# Nanobody variants against chemotaxis protein CheW

The target is chemotaxis protein CheW from Hyellaceae: MASNLSIKSGETALFYGNAKPAPPDQPSSDSTLAQQQQFLRLNISPETVALLPIKEISEVLNISTEQITPMPYMSPWIMGTHNWQGNILWLIDLGYLIGLQPLGQQVSASSYTAAILQFRFPNSNQAVGVVVNQVGNIERLNINSIQPPSLSPDNKELAKLLQGYWLKSEQELLAVLKPDALVQAISQPKN

The starting nanobody, numbered sequentially rather than by an antibody scheme, is: QVQLAESGGGLVQPGGSLRLSCSASGGFSSMILSGWYRQAPGKQRELVASILRGSPTITNYADSVKGRFTISRDNVEKRVYLEMNNLKPEDTAVYYCNAENKYDDYWGQGTQVTVSS

Here is the predicted structure of the unmutated complex.
Amino acid sequence: MASNLSIKSGETALFYGNAKPAPPDQPSSDSTLAQQQQFLRLNISPETVALLPIKEISEVLNISTEQITPMPYMSPWIMGTHNWQGNILWLIDLGYLIGLQPLGQQVSASSYTAAILQFRFPNSNQAVGVVVNQVGNIERLNINSIQPPSLSPDNKELAKLLQGYWLKSEQELLAVLKPDALVQAISQPKN
Amino acid sequence: QVQLAESGGGLVQPGGSLRLSCSASGGFSSMILSGWYRQAPGKQRELVASILRGSPTITNYADSVKGRFTISRDNVEKRVYLEMNNLKPEDTAVYYCNAENKYDDYWGQGTQVTVSS
């Protein structure tokens, strides 16, 4: 428990997000409020629901298929790019990334929903749109209730992207995504 | 350096209604999540309702207020509202406006809501 702070890429944002100074009348270090965080449900398929921390999201957008500029010769889960607020937004098919069928095989789809993650790199700011069939409701959860990833994951591709799992009920176990891992999927599409 | 200001609190009888309003200097367009928290004496501050930036509209409510409270946002007036109906004595608290983005977390100074006969 002493290393309750992540050292990876989270030393900046996650560390400060949990310890932001507050007025003396606000409990910030021990309160249930400080441990409660809000996550967006990503409904990838009827059987697959993931959570993305809302603090890491810049915006949720509907994007029409006509607004996606294809990028051939890149990893198959990269759907293309879109101009977002004057920046290049890279669109990734999250379902396809984790081994499900591509969104493009749904012939009737005219638009997609993307949760936009914005990252800062030394030479540029980049944005990644995590594209799913449908975004769902906001979930509130205690971050200490997030269970570590399984030792024997059923879905190896999803397991690479996880912070852990959250047991919402006896029947509902939700995958909690790690935004840095999603960025790595874009930055290093091939070895 | 966003400043949040609440208004609309007050004293109301059980079963009554109030509408809280929160304004933000510069508006809410840079805030991924906006909402309302409350703190009763001797209790921890708790989330009441939140609303996500973007489309479609996505909201969240504490179980204790579902069906009675409605959060909404007006991008033209640069306000976030909490419409509170069928108020109960247990809704008595200081209500705080909150808004956040990836880097910053902003709070208002609070407005008192008292539900008493």

All structures and effects below are computed predictions, not measurements, and real binding may differ.

Variant 1. Glutamine in place of Lys102, in the nanobody's CDR3, is predicted to impair binding severely. The lysine forms a salt bridge with target Glu56, whereas the variant has no reliable bound pose. Glutamine is polar but uncharged, which suggests that the positive charge matters here. The starting sequence remains the working design.

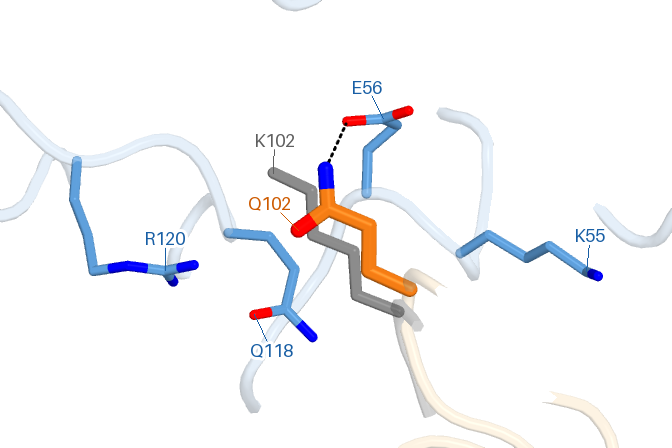
Glutamine (orange) in place of Lys102 (gray), with target Lys55, Glu56, Gln118 and Arg120 in blue. Throughout, dashed lines are the polar contacts of just the one model drawn; the discussion ignores those that don't recur across predictions.

Variant 2. With leucine in place of Ser55 in CDR2, the modelled interaction gets weaker. The serine's backbone hydrogen-bonds to that of target Val60. The leucine keeps this bond in a shifted pose and adds backbone bonds to target Leu61 and Asn62. These contacts do not explain the decline, though the larger side chain finds no packing partner. Serine stays.

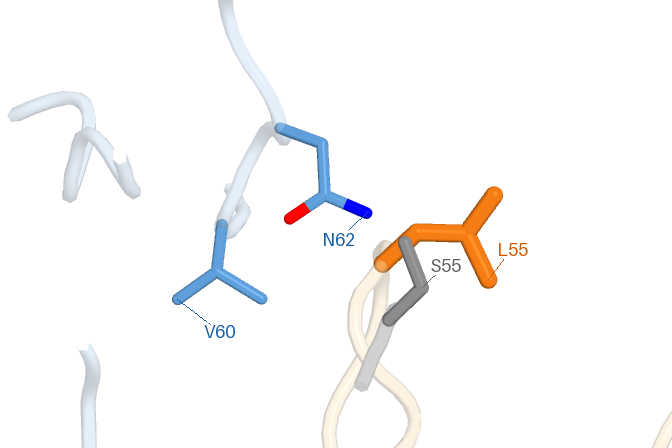
Leucine in place of Ser55, near target Val60 and Asn62.

Variant 3. Asparagine in place of Asp104 in CDR3 is predicted to be neutral. The pose moves, but neither residue makes a lasting contact with the target, so removing the negative charge probably has little to disturb. The swap is not adopted.

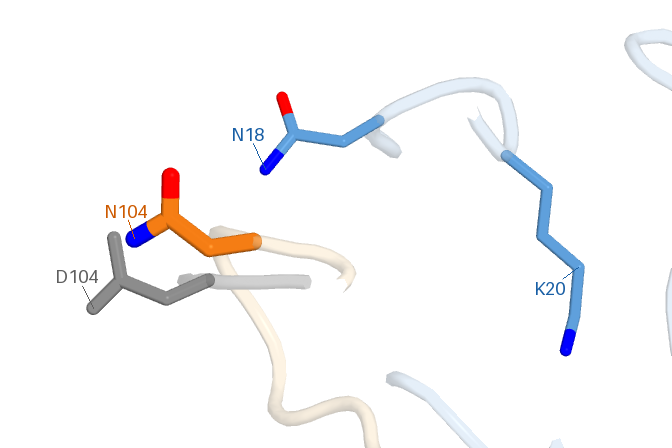
Asparagine in place of Asp104, with target Asn18 and Lys20.

Variant 4. Phenylalanine in place of Leu52 in CDR2, together with asparagine in place of both Lys102 and Tyr103 in CDR3, is predicted to weaken binding sharply. In the working design, Leu52 rests against target Leu40, Ile54 and Val60, Lys102 pairs with target Glu56, and Tyr103 lies against target Arg120. The variant cannot be placed on the target with confidence. Losing the lysine's charge might be enough, as variant 1 suggests, but the three effects cannot be separated. All three swaps are dropped.

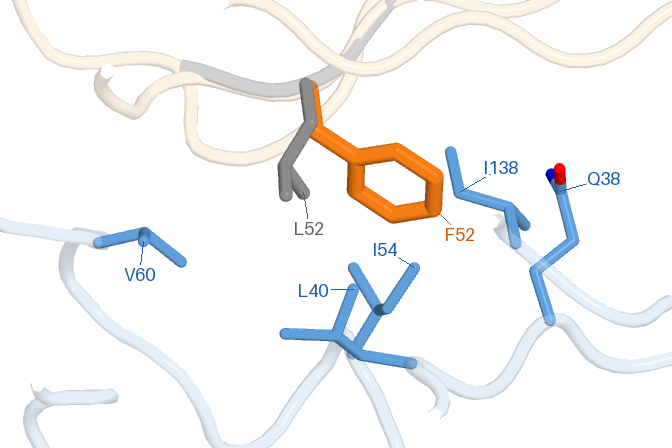
Phenylalanine in place of Leu52, laid onto the earlier pose, with target Gln38, Leu40, Ile54, Val60 and Ile138.

Variant 5. Proline in place of Leu52 is predicted to be strongly deleterious. The leucine's contacts with target Leu40, Ile54 and Val60 give way to an uncertain pose. Proline is nonpolar too, but it probably reaches less far into this hydrophobic patch, and its ring may distort the CDR2 backbone. Leucine is retained.

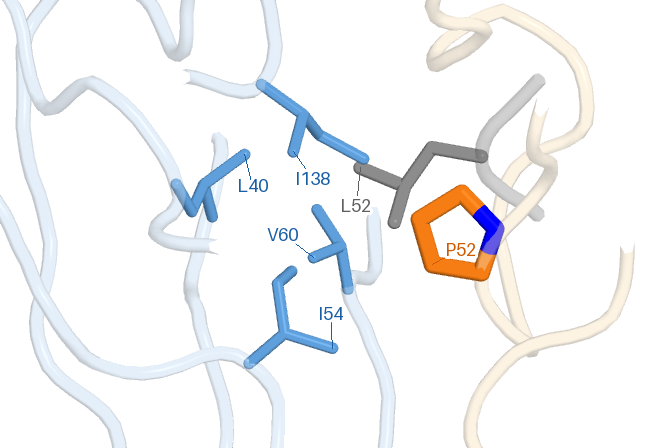
Proline in place of Leu52, with target Leu40, Ile54, Val60 and Ile138.

Variant 6. Tryptophan in place of Tyr103 leaves predicted binding about the same. The tyrosine lies against target Arg120, while the tryptophan has no consistent partner. As the pose shifts, nanobody Glu100 gains a salt bridge with target Lys20 and nanobody Trp107 meets target Pro23. Either these compensate or the Arg120 contact is worth little. The working design is unchanged.

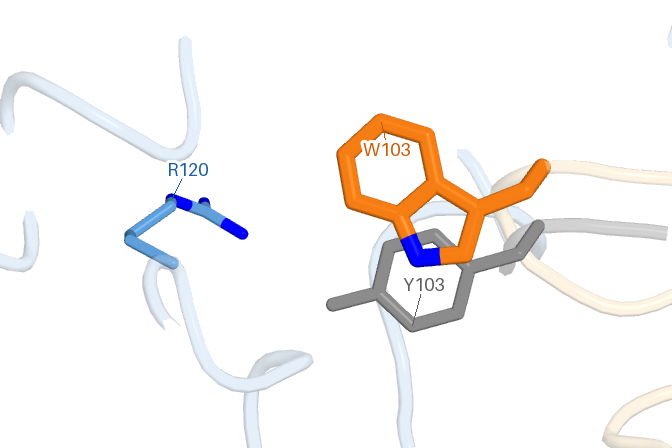
Tryptophan in place of Tyr103, with target Arg120.

Variant 7. When aspartate is put in place of Ile58 in CDR2, the modelled interaction gets much weaker. The isoleucine sits against target Asn137 and Ile138, and without it no dependable pose emerges. A carboxylate is costly to strip of water and probably suits this partly nonpolar strand surface poorly. The swap is discarded.

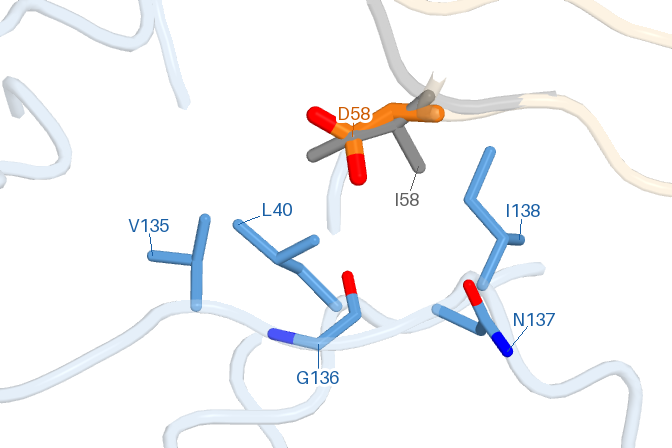
Aspartate in place of Ile58, laid onto the earlier pose, with target Leu40 and Val135 to Ile138.

Variant 8. Proline in place of Ile32 in CDR1 is predicted to improve binding. The isoleucine touches target Ile54, Ile57 and Ser58, and the proline keeps only the last two. The pose adjusts: nanobody Leu52 trades target Leu40 for Ile57, nanobody Ile58 picks up that leucine, and nanobody Lys102 gains a backbone hydrogen bond with target Lys55. Nanobody Arg53 loses its packing and salt bridge with target Glu59. The compact, rigid proline may help by shaping CDR1 and letting the other loops settle differently. This becomes the working design.

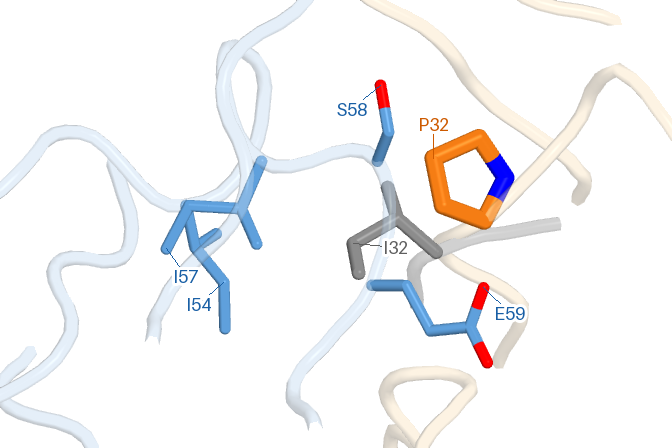
Proline in place of Ile32, with target Ile54, Ile57, Ser58 and Glu59.

Variant 9. Tyrosine in place of Asp104 makes no real difference to predicted binding. The aspartate only grazes target Lys55, and the tyrosine, in a shifted pose, only grazes target Lys8. Nanobody Pro32 loses target Ile57 and nanobody Lys102 loses its backbone bond to target Lys55, at little apparent cost. Position 104 again looks peripheral, and aspartate stays.

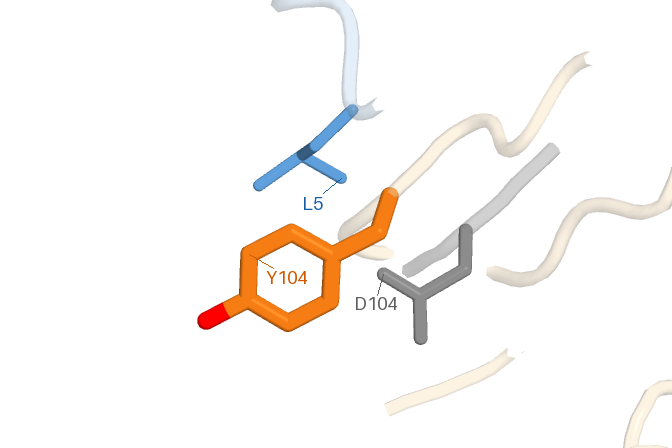
Tyrosine in place of Asp104, with target Leu5.

Variant 10. Leucine in place of Pro32 is predicted to impair binding greatly. Proline fits against target Ile57 and Ser58, but leucine yields no trustworthy pose. Size alone is an unlikely cause, since the equally large isoleucine is accommodated in the starting design. Proline and isoleucine both restrict the backbone more than leucine does, so shape or loop stiffness may be what counts. Proline is kept.

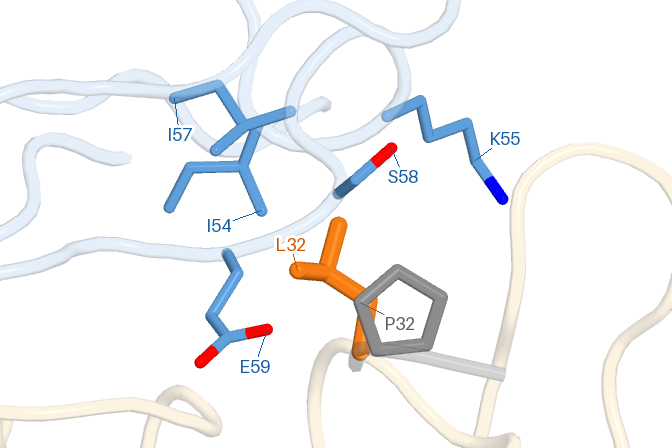
Leucine in place of Pro32, with target Ile54, Lys55, Ile57, Ser58 and Glu59.

Variant 11. With glutamate in place of Leu52, the modelled interaction gets far weaker. The leucine now nestles against target Ile54 and Ile57, while the glutamate variant has no well-defined placement. The likely problem is a negative charge among hydrocarbon side chains that cannot balance it. The swap is rejected.

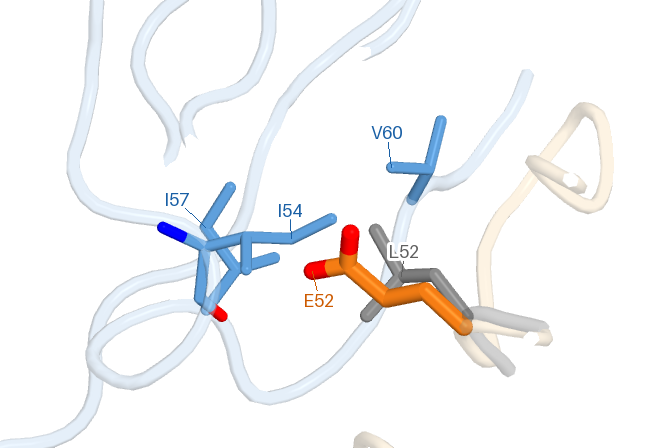
Glutamate in place of Leu52, laid onto the earlier pose, with target Ile54, Ile57 and Val60.

Variant 12. Arginine in place of Asn101 in CDR3 is predicted to be neutral. Both residues merely brush target Lys55, although a shift in pose returns nanobody Leu52 to target Leu40. The added length and charge seem to find no useful partner, and the swap is not carried forward.

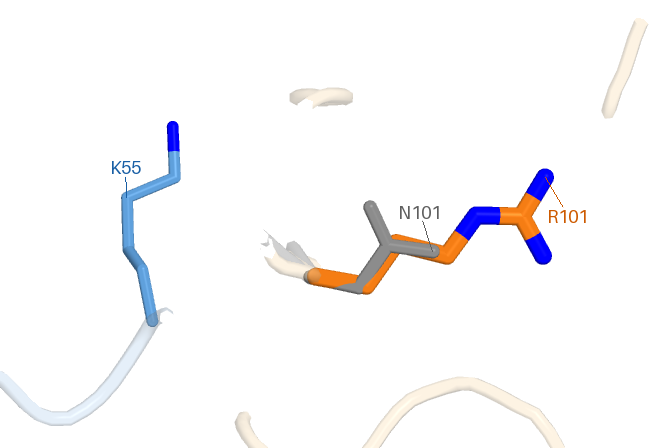
Arginine in place of Asn101, with target Lys55.

Variant 13. Phenylalanine in place of Pro56 in CDR2 is predicted to weaken binding. Proline hardly reaches target Val60, whereas the aromatic ring lies across target Val60, Leu61 and Asn62. The pose shifts, and nanobody Ser55 loses a backbone hydrogen bond to target Asn62. Nanobody Glu100 gains a salt bridge with target Lys55, but nanobody Lys102 comes close to the similarly charged target Arg120. The extra packing may not repay the disturbance to the loop, and proline stays.

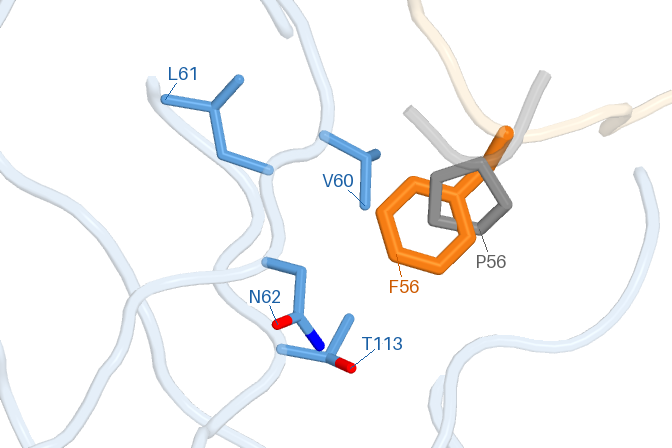
Phenylalanine in place of Pro56, with target Val60, Leu61, Asn62 and Thr113.

Variant 14. Leucine in place of Ser50 and valine in place of Ile58, both in CDR2, along with phenylalanine in place of Tyr103, are predicted to strengthen binding. Ser50's hydrogen bond to target Gln38 is replaced by leucine packing against target Gln38, Ile138 and Arg140. Val58 keeps the isoleucine's contacts with target Leu40 and Ile138 and adds Asn137. Phe103 gives up the tyrosine's contact with target Arg120.

In the new pose, nanobody Arg53 regains its packing and salt bridge with target Glu59, and framework Arg45 hydrogen-bonds to target Gln26. Nanobody Lys102 loses its backbone bond to target Lys55. Fuller nonpolar coverage around target Ile138 is a plausible source of the gain, but no single swap can be credited. All three enter the working design.

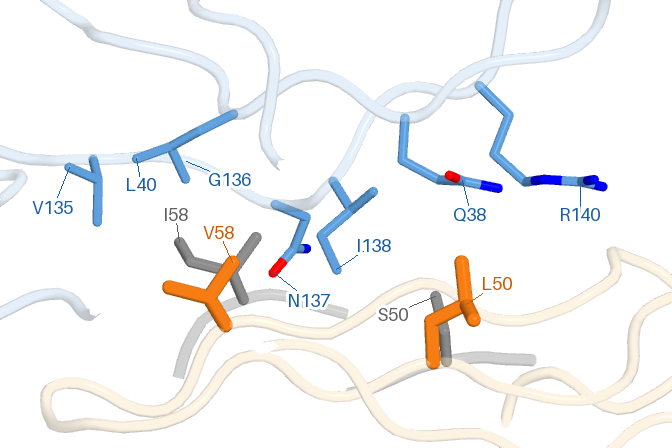
Leucine in place of Ser50 and valine in place of Ile58, with target Gln38, Leu40, Val135 to Ile138 and Arg140.

Variant 15. Histidine in place of Leu52 is predicted to be deleterious. Leucine here contacts target Ile54 and Val60. Histidine instead touches target Ile54, Ile57 and Glu59 and hydrogen-bonds to the Ile57 backbone. The shifted pose brings nanobody Pro56 onto target Val60 and pairs nanobody Glu100 with target Lys55. It also separates nanobody Arg53 from target Glu59 and nanobody Arg45 from target Gln26. A flat, polar ring seems to suit this patch less well than leucine, which stays.

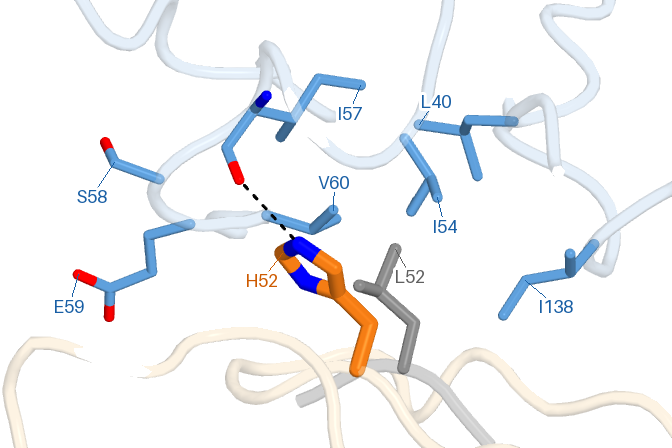
Histidine in place of Leu52, with target Leu40, Ile54, Ile57 to Val60 and Ile138.

Variant 16. With glutamate in place of Ser30 in CDR1, and methionine in place of Gly54 and valine in place of Thr59 in CDR2, the modelled interaction gets much weaker. Position 30 has no stable target contact either way. Gly54 skims target Glu59 and Val60, while methionine presses against both and against Ile57. Thr59 makes a backbone hydrogen bond with target Ile138, but valine only brushes that residue and Asn137.

The pose moves, and nanobody Pro32, Arg45 and Arg53 lose contacts with target Ser58, Gln26 and Glu59, respectively. Crowding at the former glycine or loss of the backbone bond could be responsible, but the swaps are not separated. None is kept.

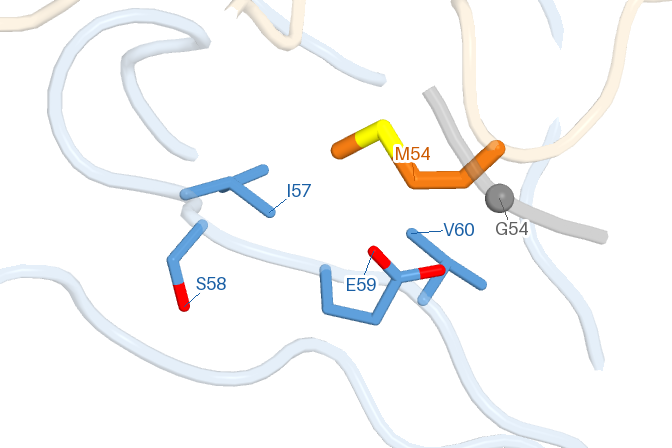
Methionine in place of Gly54, with target Ile57, Ser58, Glu59 and Val60.

Variant 17. Lysine in place of Arg53 in CDR2 is predicted to be beneficial. It preserves the arginine's packing and salt bridge with target Glu59 and its backbone hydrogen bond with target Val60. A hydrogen bond to the backbone of target Ser58 disappears, as does the one between nanobody Arg45 and target Gln26. Lysine still complements the glutamate's charge, but the contacts do not explain why it does better. The swap joins the working design.

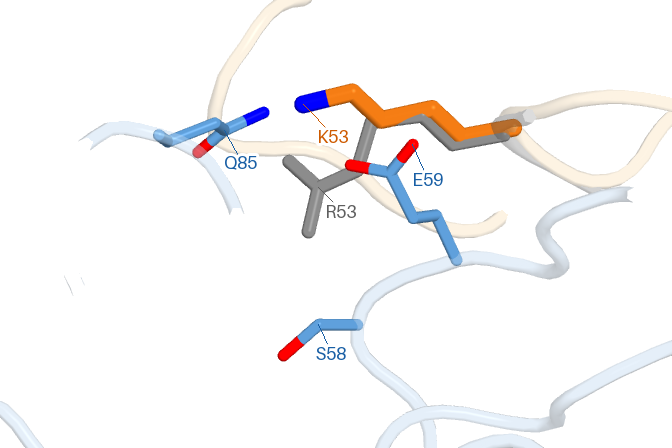
Lysine in place of Arg53, with target Ser58, Glu59 and Gln85.

Variant 18. Aspartate in place of Thr59 is predicted to impair binding substantially. The threonine's backbone hydrogen bond with target Ile138 is lost, and the aspartate leans on target Asn137 instead. The pose shifts so that nanobody Lys102 meets target Gln118, while nanobody Leu52 and Ser55 lose their contacts with target Val60 and nanobody Arg45 leaves target Pro23. As in variant 16, replacing threonine coincides with loss of the backbone bond, suggesting that its side chain helps align this stretch. Threonine stays.

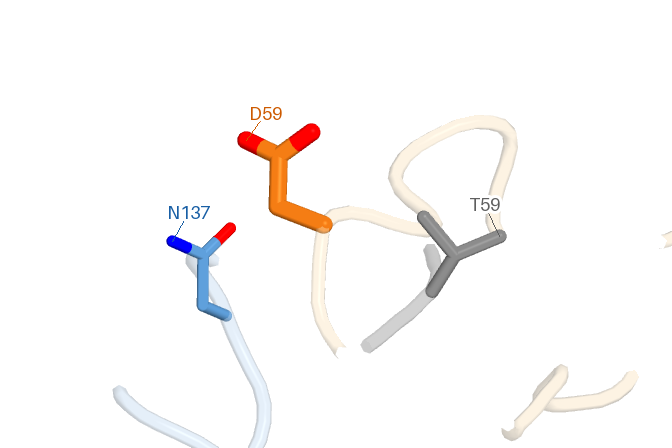
Aspartate in place of Thr59, with the earlier nanobody laid onto the new pose beside target Asn137.

The best design overall is variant 17, which differs from the start by Pro32, Leu50, Lys53, Val58 and Phe103. Its modelled interaction is far stronger than that of the starting design, and its interface is predicted with confidence.

Its sequence is: QVQLAESGGGLVQPGGSLRLSCSASGGFSSMPLSGWYRQAPGKQRELVALILKGSPTVTNYADSVKGRFTISRDNVEKRVYLEMNNLKPEDTAVYYCNAENKFDDYWGQGTQVTVSS

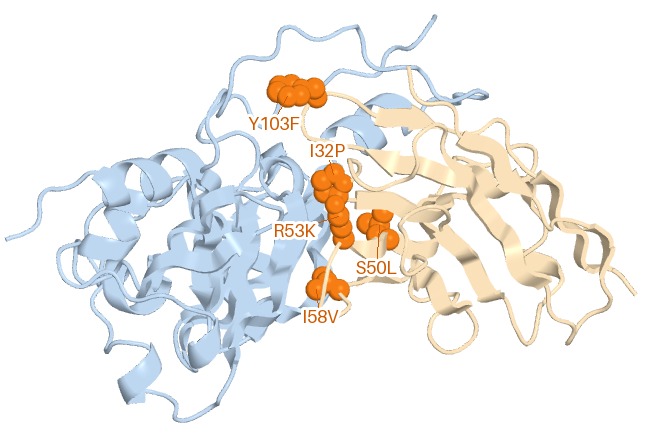
The final complex, with the target in pale blue, the nanobody in pale orange and the side chains that differ from the start as orange spheres.

Against this target, the predictions favor an interface carried mainly by CDR2, with aliphatic side chains at its center. Nanobody Leu52 covers target Leu40 and Val60, while nanobody Leu50 and Val58, which arrive together, surround target Ile138. Backbone hydrogen bonds flank this core, joining nanobody Lys53 and Ser55 to target Val60 through Asn62, and nanobody Thr59 to target Ile138. In CDR1, proline is the preferred residue at 32, against target Ile57 and Ser58, and Leu33 meets target Gln38 and Ile54. Framework Arg45, Leu47 and Asn60 add contacts with target Pro23, Arg140 and Ile138, respectively.

The predictions also favor positive side chains at nanobody positions 53 and 102, with lysines facing target Glu59 and Glu56, even though Lys102 lies near target Arg120. Nanobody positions 101 and 104 look permissive, and 103 accepts different aromatic residues. They disfavor acidic residues at nanobody positions 52, 58 and 59, proline or histidine at 52, leucine at 32, loss of the charge at 102, and bulky hydrophobic side chains at 55 and 56, even when these bring extra contacts.